Scientist: One aspartate stands out on this target, an acid in a strand, with mostly greasy neighbours and a few basic ones. The target is the side tail fibre protein Stf of bacteriophage lambda, repeat 2, possibly just one domain of it. What would sit against it?

Colleague: A three-helix minibinder. Nobody has measured binding here: the structures and the effects we discuss all come out of a prediction model.

Scientist: These are the two chains.
Target: MTTYYVNELSGLYSLPVVKPSATTGVGGRLRRYSGSITLNTQTTADTIVVAQIPAGADFAFGVITSSVSLGTSTVAIGYAGATGAYRAAATFTATDTPTPFGVTAAVKAAPLLTEQQVFITIGVASLPASGTLVVDLYFANV
Starting binder: HHELMRRYYRLRRRMRRLLRRLDPEDRKFRRIARDNIEDFRDEFNYIMNTPMSRRERRRRLRELLRMMMALRMAMEMHIAQSQ

This is the structural model for those sequences.
Amino acid sequence: MTTYYVNELSGLYSLPVVKPSATTGVGGRLRRYSGSITLNTQTTADTIVVAQIPAGADFAFGVITSSVSLGTSTVAIGYAGATGAYRAAATFTATDTPTPFGVTAAVKAAPLLTEQQVFITIGVASLPASGTLVVDLYFANV
Amino acid sequence: HHELMRRYYRLRRRMRRLLRRLDPEDRKFRRIARDNIEDFRDEFNYIMNTPMSRRERRRRLRELLRMMMALRMAMEMHIAQSQ
């Protein structure tokens, strides 16, 4: 079992850099937590950490993009105890086509009670030997 | 920078039209979309009116547009699934 971390390993600089100085209507502002991983035949026993999400954040949606088809592999996105909370395990075969996910999950989501590590869980088959997988997570109310 | 400004206005107009098409029963997402469309406007005005280098302004505009495009895609998905 190998734990992989995305290149960005976000959380430190995910906030918008500057807030409006004269008007302060910052309510429900989305934060993007982005992670990319070089595909290298990661197995179903491996875990890919995408982001560390603070308590109080409320999931809105995600976007998944891959430079190659992931083939028959399934990818789920979530946290400990609910590995498909944001994206149920499913294949992803589109290439270079940003694809939204998690619309139904967002309807059911509540603000996180505690800080959570969000990760990718791989099923069915190992990921491809090359390519880049990018996962963007958008949370509100942070 | 003129090109990025045109993209901003075009995208904002499209997102406001999509907002009217969102399912009213999808209350949480509809509120997130509406609030963030207004926050994007505030951010755009801030970027355009605050002294900074041309490179930094362009970087911030591109990041803003990335956020807007992502939300627009999610709004379209919500509309498509509201059957």

Colleague: The aspartate is the target's Asp58. In the model, Lys28 on the binder's second helix forms a salt bridge with it. Further along that helix, Asn36 reaches the target's Leu30, while the third helix lays Met67, Ala70, Leu71, Ala74 and Met77 along a greasy strip around Phe61 and Phe101.

Scientist: Take two mutations on that third helix, alanine 70 to aspartate and methionine 77 to glutamate. Ala70 packs against the target's Phe61 and Tyr138, and Met77 against Pro100, Phe101 and Val103. Is this variant predicted to bind less well than the incumbent?

Colleague: Yes, much weaker binding is predicted, so the starting design remains the incumbent. The model finds no reliable pose, leaving no new contacts to read. Probably two acids suit such greasy surroundings badly, though the pair can't be split.

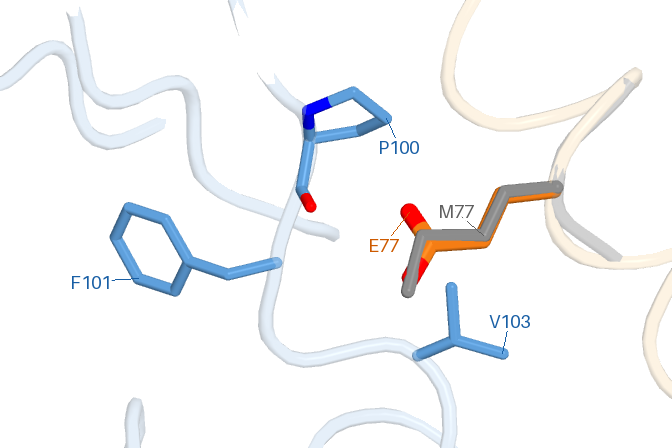
Methionine 77 to glutamate, with the variant laid onto the earlier design's pose: old side chain gray, new one orange, and the target's Pro100, Phe101 and Val103 blue. Each close-up shows one of several predicted models, with close polar atoms joined by dashes; the description keeps to bonds found in a majority of the models.

Scientist: How does asparagine 36 to glutamine with leucine 71 to phenylalanine look? Asn36 hydrogen-bonds to the backbone of the target's Leu30 and packs on Arg29 and Leu30; Leu71 rests on Phe61.

Colleague: Poor; binding is predicted to deteriorate badly, and the incumbent stays. Again the pose is unreliable. Both new side chains are larger than the old ones, so crowding is a plausible cause, but either mutation could be responsible.

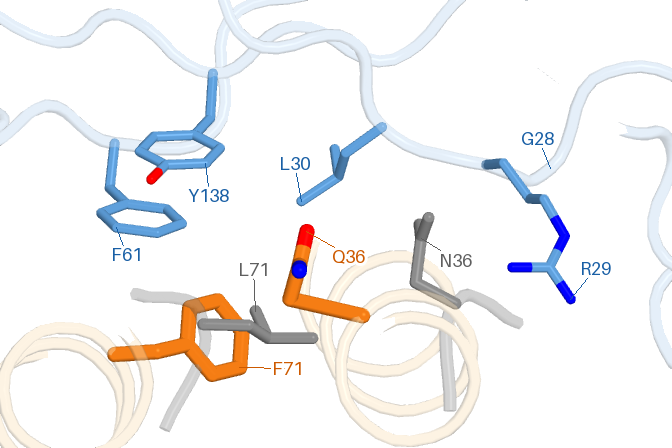
Asparagine 36 to glutamine and leucine 71 to phenylalanine, near the target's Gly28, Arg29, Leu30, Phe61 and Tyr138.

Scientist: I'm worried that tyrosine 46 to phenylalanine plus leucine 71 to glutamate might wreck binding. Tyr46, late in the second helix, has no lasting contact with the target, and Leu71 still covers Phe61. Should I be?

Colleague: Yes, binding is predicted to worsen sharply, and the incumbent holds. There's no trustworthy pose here either. My guess is that a charge facing Phe61 does the harm, since Tyr46 had little to lose, but the two weren't separated.

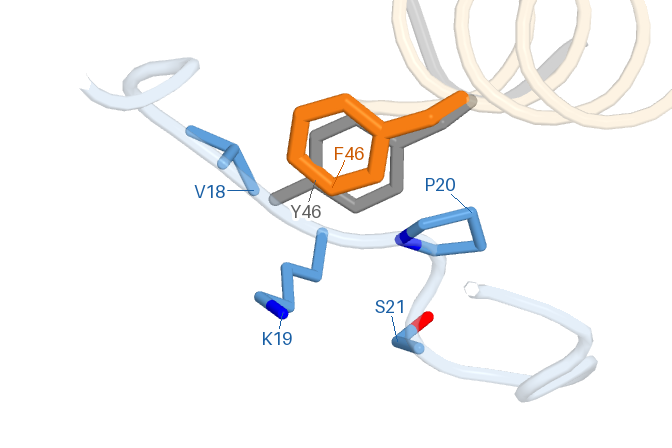
Tyrosine 46 to phenylalanine, with the variant laid onto the earlier design's pose, near the target's Val18, Lys19, Pro20 and Ser21.

Scientist: Does tyrosine 46 to methionine with leucine 71 to methionine represent an improvement? The old contacts are the same.

Colleague: No, a regression is predicted, though a smaller one, and the incumbent stays. Met71 still packs on the target's Phe61, and Met46 touches nothing lasting. The binder's Ile32 loses its contact with Leu30, but the contacts don't really explain the result.

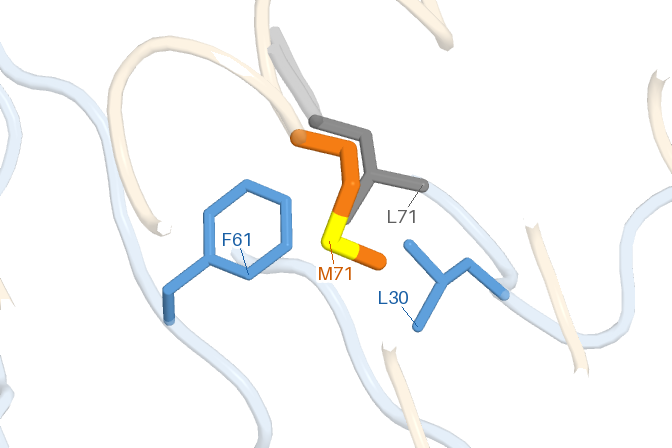
Leucine 71 to methionine, near the target's Leu30 and Phe61.

Scientist: Next, glutamate 43 to lysine with methionine 67 to serine. Glu43, on the second helix, only grazes the target's Arg29; Met67, on the third, packs on Leu30, Arg32 and Tyr138. Is this variant expected to bind less well?

Colleague: Yes, the model predicts weaker binding, and the incumbent is kept. The binder shifts in its pose. Ser67 hydrogen-bonds to Arg32, while Lys43 finds no steady partner. Small, polar serine probably can't replace methionine's greasy contact, though the lysine may contribute.

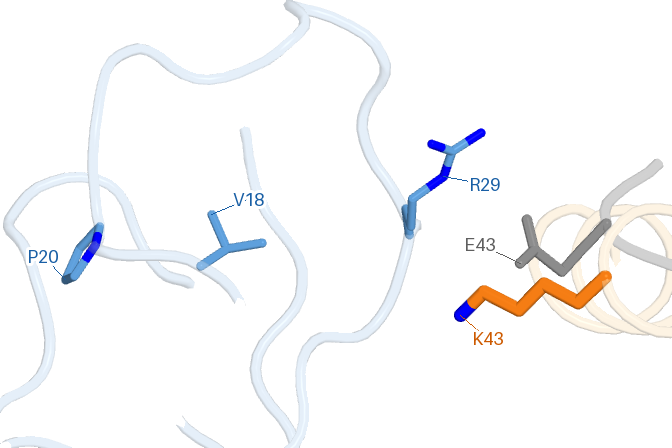
Glutamate 43 to lysine, near the target's Val18, Pro20 and Arg29.

Scientist: How does methionine 77 to arginine look by itself? Met77 packs on the target's Pro100, Phe101 and Val103.

Colleague: Poor; a large loss of binding is predicted, and the incumbent stands. The model can't place this variant with confidence. With no second mutation to blame, the loss belongs to this position, probably because a charged side chain replaces a greasy one.

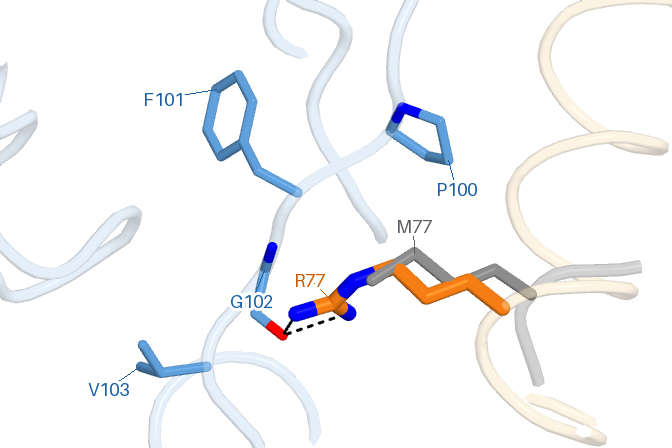
Methionine 77 to arginine, near the target's Pro100, Phe101, Gly102 and Val103.

Scientist: Now back to the aspartate. I'm worried about lysine 28 to glutamate with glutamate 63 to isoleucine. Lys28 bridges to Asp58 and hydrogen-bonds to the backbone of Phe59, Ala106 and Ala109, all on the target; Glu63, on the third helix, bridges to the target's Arg32. Should I be?

Colleague: Yes, binding is predicted to suffer heavily, so the incumbent remains. No dependable pose emerges. Glu28 would put like charge near Asp58, and Ile63 can't pair with Arg32; either loss could matter.

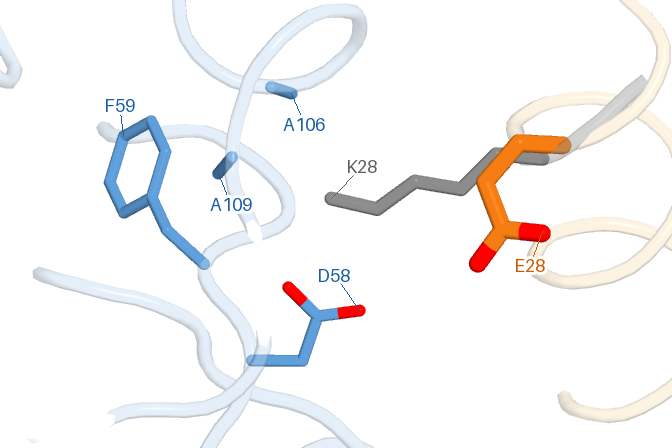
Lysine 28 to glutamate, with the variant laid onto the earlier design's pose, near the target's Asp58, Phe59, Ala106 and Ala109.

Scientist: Does asparagine 36 to isoleucine with aspartate 42 to leucine improve predicted binding? Asn36 has its hydrogen bond to the backbone of the target's Leu30 and its packing on Arg29 and Leu30; Asp42, on the same helix, has no lasting contact.

Colleague: No, a regression is predicted, and the incumbent stays. Ile36 still packs on Leu30 but can't make the side-chain hydrogen bond, which may be part of the cost. Leu42 touches nothing steady. Nearby, Lys28 loses its bond to the backbone of Phe59, and Ile32 its packing on Leu30 and Ala60.

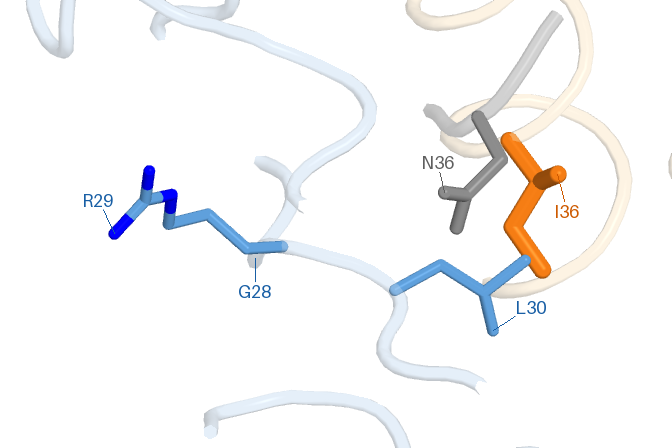
Asparagine 36 to isoleucine, near the target's Gly28, Arg29 and Leu30.

Scientist: Histidine 78 to tryptophan, alone. His78, near the end of the third helix, packs only on the target's Val103. Is this variant predicted to bind less well than the incumbent?

Colleague: No; better binding is predicted, and this variant becomes the incumbent. The pose shifts, and Trp78 packs on Gly102, Val103, Thr104 and Val107 while hydrogen-bonding to the backbone of Ala60. Its larger aromatic surface probably helps. Met77 and Gln81 give up Val103, but the binder's Asp26 gains a salt bridge with the target's Lys108.

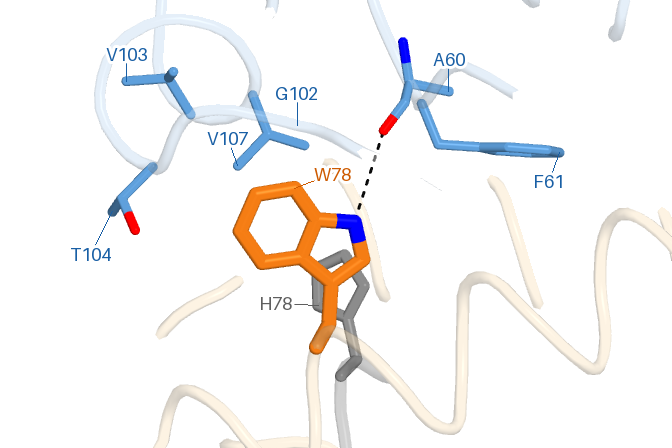
Histidine 78 to tryptophan, near the target's Ala60, Phe61, Gly102, Val103, Thr104 and Val107.

Scientist: On that new incumbent, how does aspartate 39 to methionine with leucine 64 to methionine look? Asp39, mid-second helix, forms a salt bridge with the target's Arg29; Leu64, on the third, packs on Val26.

Colleague: Promising: binding is predicted to improve, and both mutations are carried forward. Met39 still packs on Arg29, and the binder's Glu43 now supplies a salt bridge to it, which may offset the lost aspartate. Met64 has no steady contact, so its share is unclear.

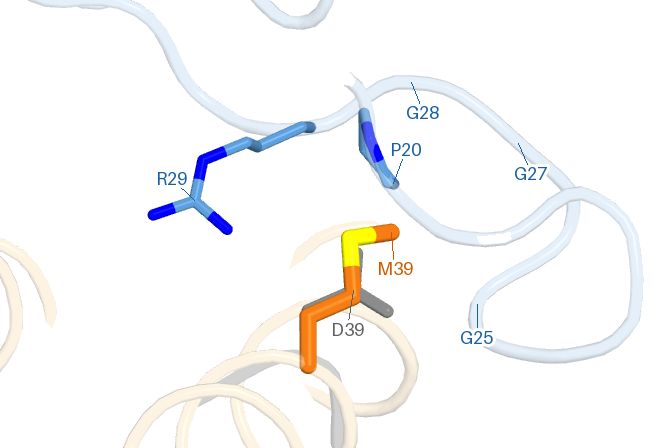
Aspartate 39 to methionine, with the old binder laid onto the new pose, near the target's Pro20, Gly25, Gly27, Gly28 and Arg29.

Scientist: Asparagine 36 to glycine, alone, worries me. Asn36 now hydrogen-bonds to the backbone of the target's Gly28 and Leu30 and packs on Arg29 and Leu30. Is the worry justified?

Colleague: Yes, a large drop in binding is predicted, and the incumbent stays. Gly36 touches nothing steady. Ile32 and Met67 lose Leu30, and Glu43 loses its bridge to Arg29; Met39, Leu71 and Met77 pick up packing that evidently doesn't compensate. Glycine has no side chain to make asparagine's contacts, the likeliest reason.

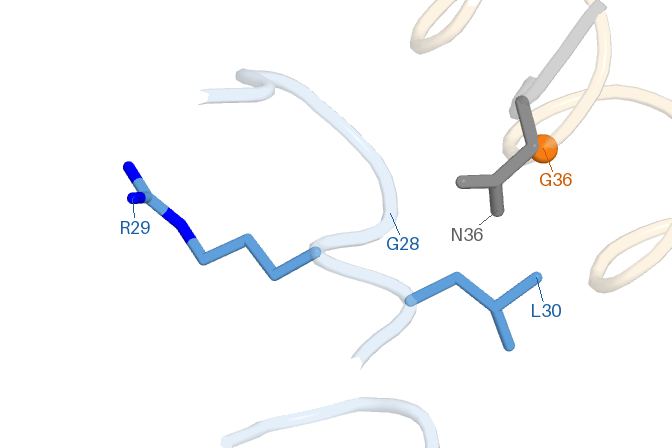
Asparagine 36 to glycine, near the target's Gly28, Arg29 and Leu30.

Scientist: Does arginine 66 to valine represent an improvement? Arg66, on the third helix, packs against the target's Arg32 despite their like charges.

Colleague: No; binding is predicted to be about the same, so the incumbent isn't replaced. Val66 makes no steady contact. Perhaps losing the packing is balanced by removing a like charge.

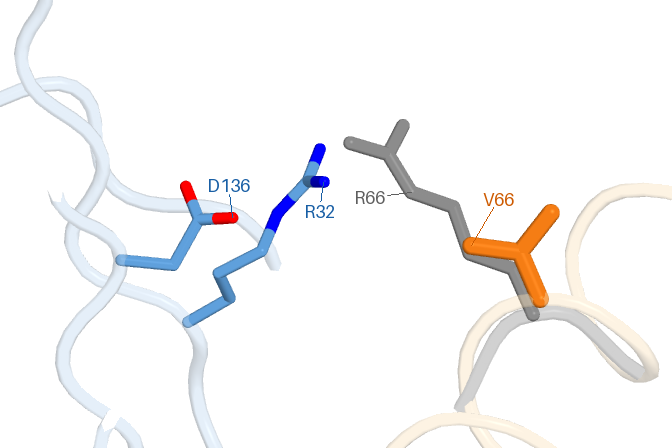
Arginine 66 to valine, near the target's Arg32 and Asp136.

Scientist: Then lysine 28 to leucine with arginine 66 to glutamate. Lys28 still bridges to Asp58, packs on it and Val107, and hydrogen-bonds to the backbone of Phe59, Ala106, Val107 and Ala109; Arg66 is as before. Is a loss of binding predicted?

Colleague: Yes, far weaker binding is predicted, and the incumbent holds. Leu28 packs only on the target's Lys108, and Glu66 scarcely meets Arg32. Uncharged leucine leaves Asp58 without its salt bridge, the likelier cause, though Glu66 isn't cleared.

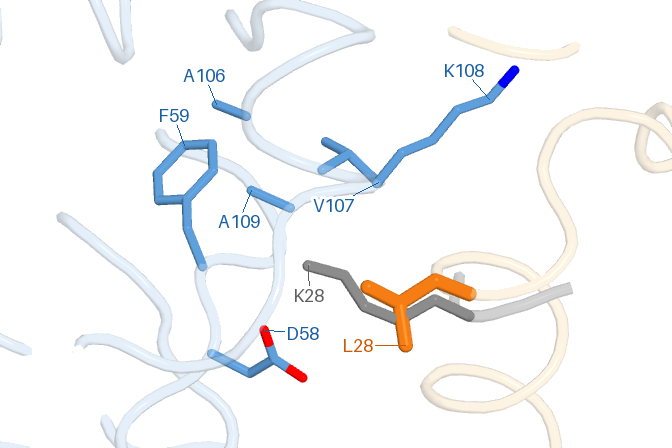
Lysine 28 to leucine, near the target's Asp58, Phe59, Ala106, Val107, Lys108 and Ala109.

Scientist: How does asparagine 36 to tyrosine with methionine 39 to valine look? Asn36 keeps its bonds to Gly28 and Leu30, and Met39 packs on the target's Arg29.

Colleague: Poor; binding is predicted to fall steeply, and the incumbent stays. The pose can't be trusted. Tyrosine is much bulkier than asparagine, which may be the trouble, but the valine came with it.

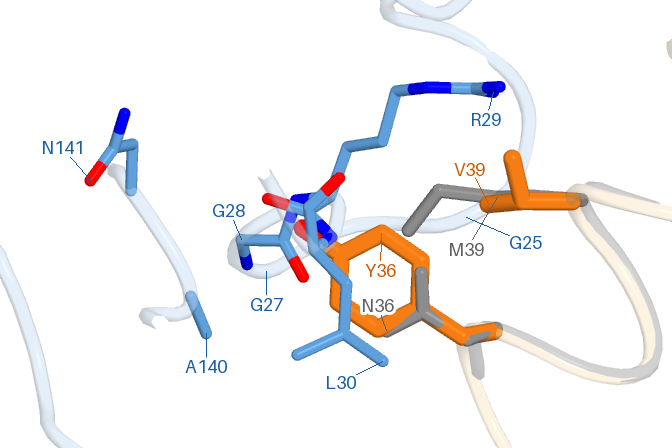
Asparagine 36 to tyrosine and methionine 39 to valine, with the variant laid onto the earlier design's pose, near the target's Gly25, Gly27, Gly28, Arg29, Leu30, Ala140 and Asn141.

Scientist: Should I worry about aspartate 26 to tyrosine with glutamate 76 to arginine? Asp26, in the loop before the second helix, now only brushes the target's Lys108, and Glu76, on the third helix, has no steady contact.

Colleague: No, the pair is predicted to enhance binding, and it becomes the incumbent. After a shift in pose, Tyr26 packs on Thr104 and Val107 and hydrogen-bonds to Thr104. Its neighbour Glu25 takes up a salt bridge with Lys108, and Gln81 bonds to Thr104. Tyrosine's larger aromatic surface probably helps; Arg76 still touches nothing steady.

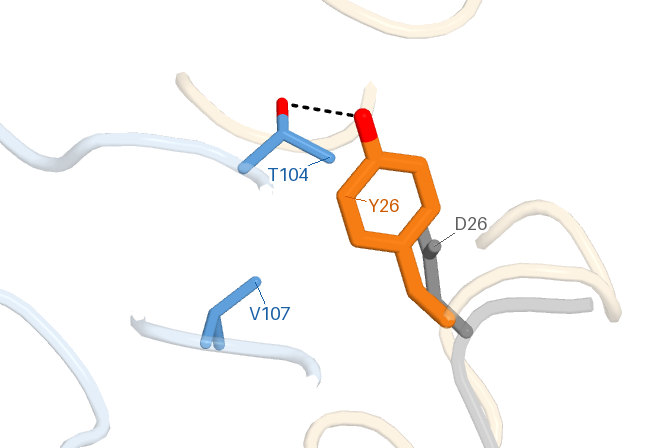
Aspartate 26 to tyrosine, with the old binder laid onto the new pose, near the target's Thr104 and Val107.

Scientist: And asparagine 36 to glutamine with alanine 74 to phenylalanine? Asn36 holds the backbone of Gly28 and Leu30 and packs on Leu30; Ala74, on the third helix, packs on the target's Phe61. Is it an improvement?

Colleague: No, a severe regression is predicted, and the incumbent is unchanged. No credible pose comes back. Phenylalanine is far larger than alanine, so crowding is possible, but glutamine 36 may share the blame.

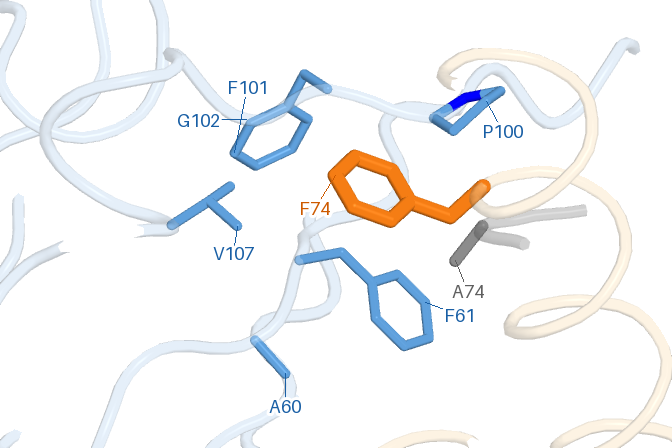
Alanine 74 to phenylalanine, near the target's Ala60, Phe61, Pro100, Phe101, Gly102 and Val107.

Scientist: So which design is best overall?

Colleague: The one with Tyr26 and Arg76, which also carries Trp78, Met39 and Met64. It is predicted to bind far better than the starting design.
Final binder: HHELMRRYYRLRRRMRRLLRRLDPEYRKFRRIARDNIEMFRDEFNYIMNTPMSRRERRRRLREMLRMMMALRMAMRMWIAQSQ

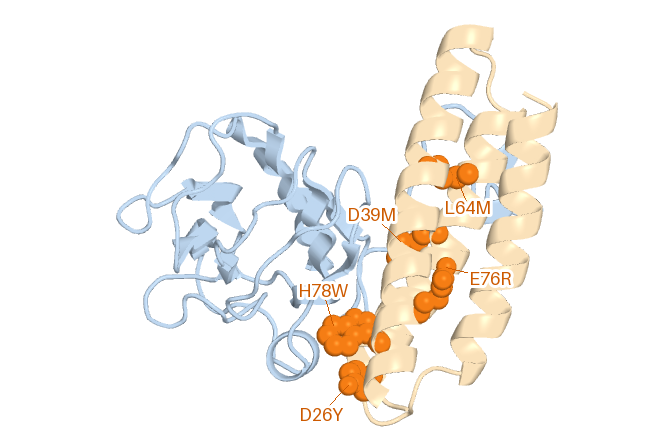
The whole final complex, target pale blue and binder pale orange, with side chains that differ from the start shown as orange spheres.

Scientist: What does this target want from a binder, then?

Colleague: The predictions favor a positive charge at 28 for Asp58: glutamate and leucine there both came with large predicted losses, though each had a partner mutation. They favor asparagine at 36, where glycine alone is predicted to cost a lot and glutamine, isoleucine and tyrosine all sit in pairs that score as regressions. Along the greasy strip, they favor methionine at 77, where arginine alone looks very costly, and probably leucine at 71 and small alanines at 70 and 74, tested only in pairs.

Scientist: And where is there room to gain?

Colleague: Around Thr104 and Val107, where the predictions favor broad aromatics. Tryptophan 78 earns that on its own; tyrosine 26 arrived with Arg76. Methionine at 39 looks acceptable beside Arg29, but it came with Met64. Position 66 seems to tolerate valine. What to avoid is charge against the greasy strip, and swaps at 36 that give up asparagine's hold on the target's backbone.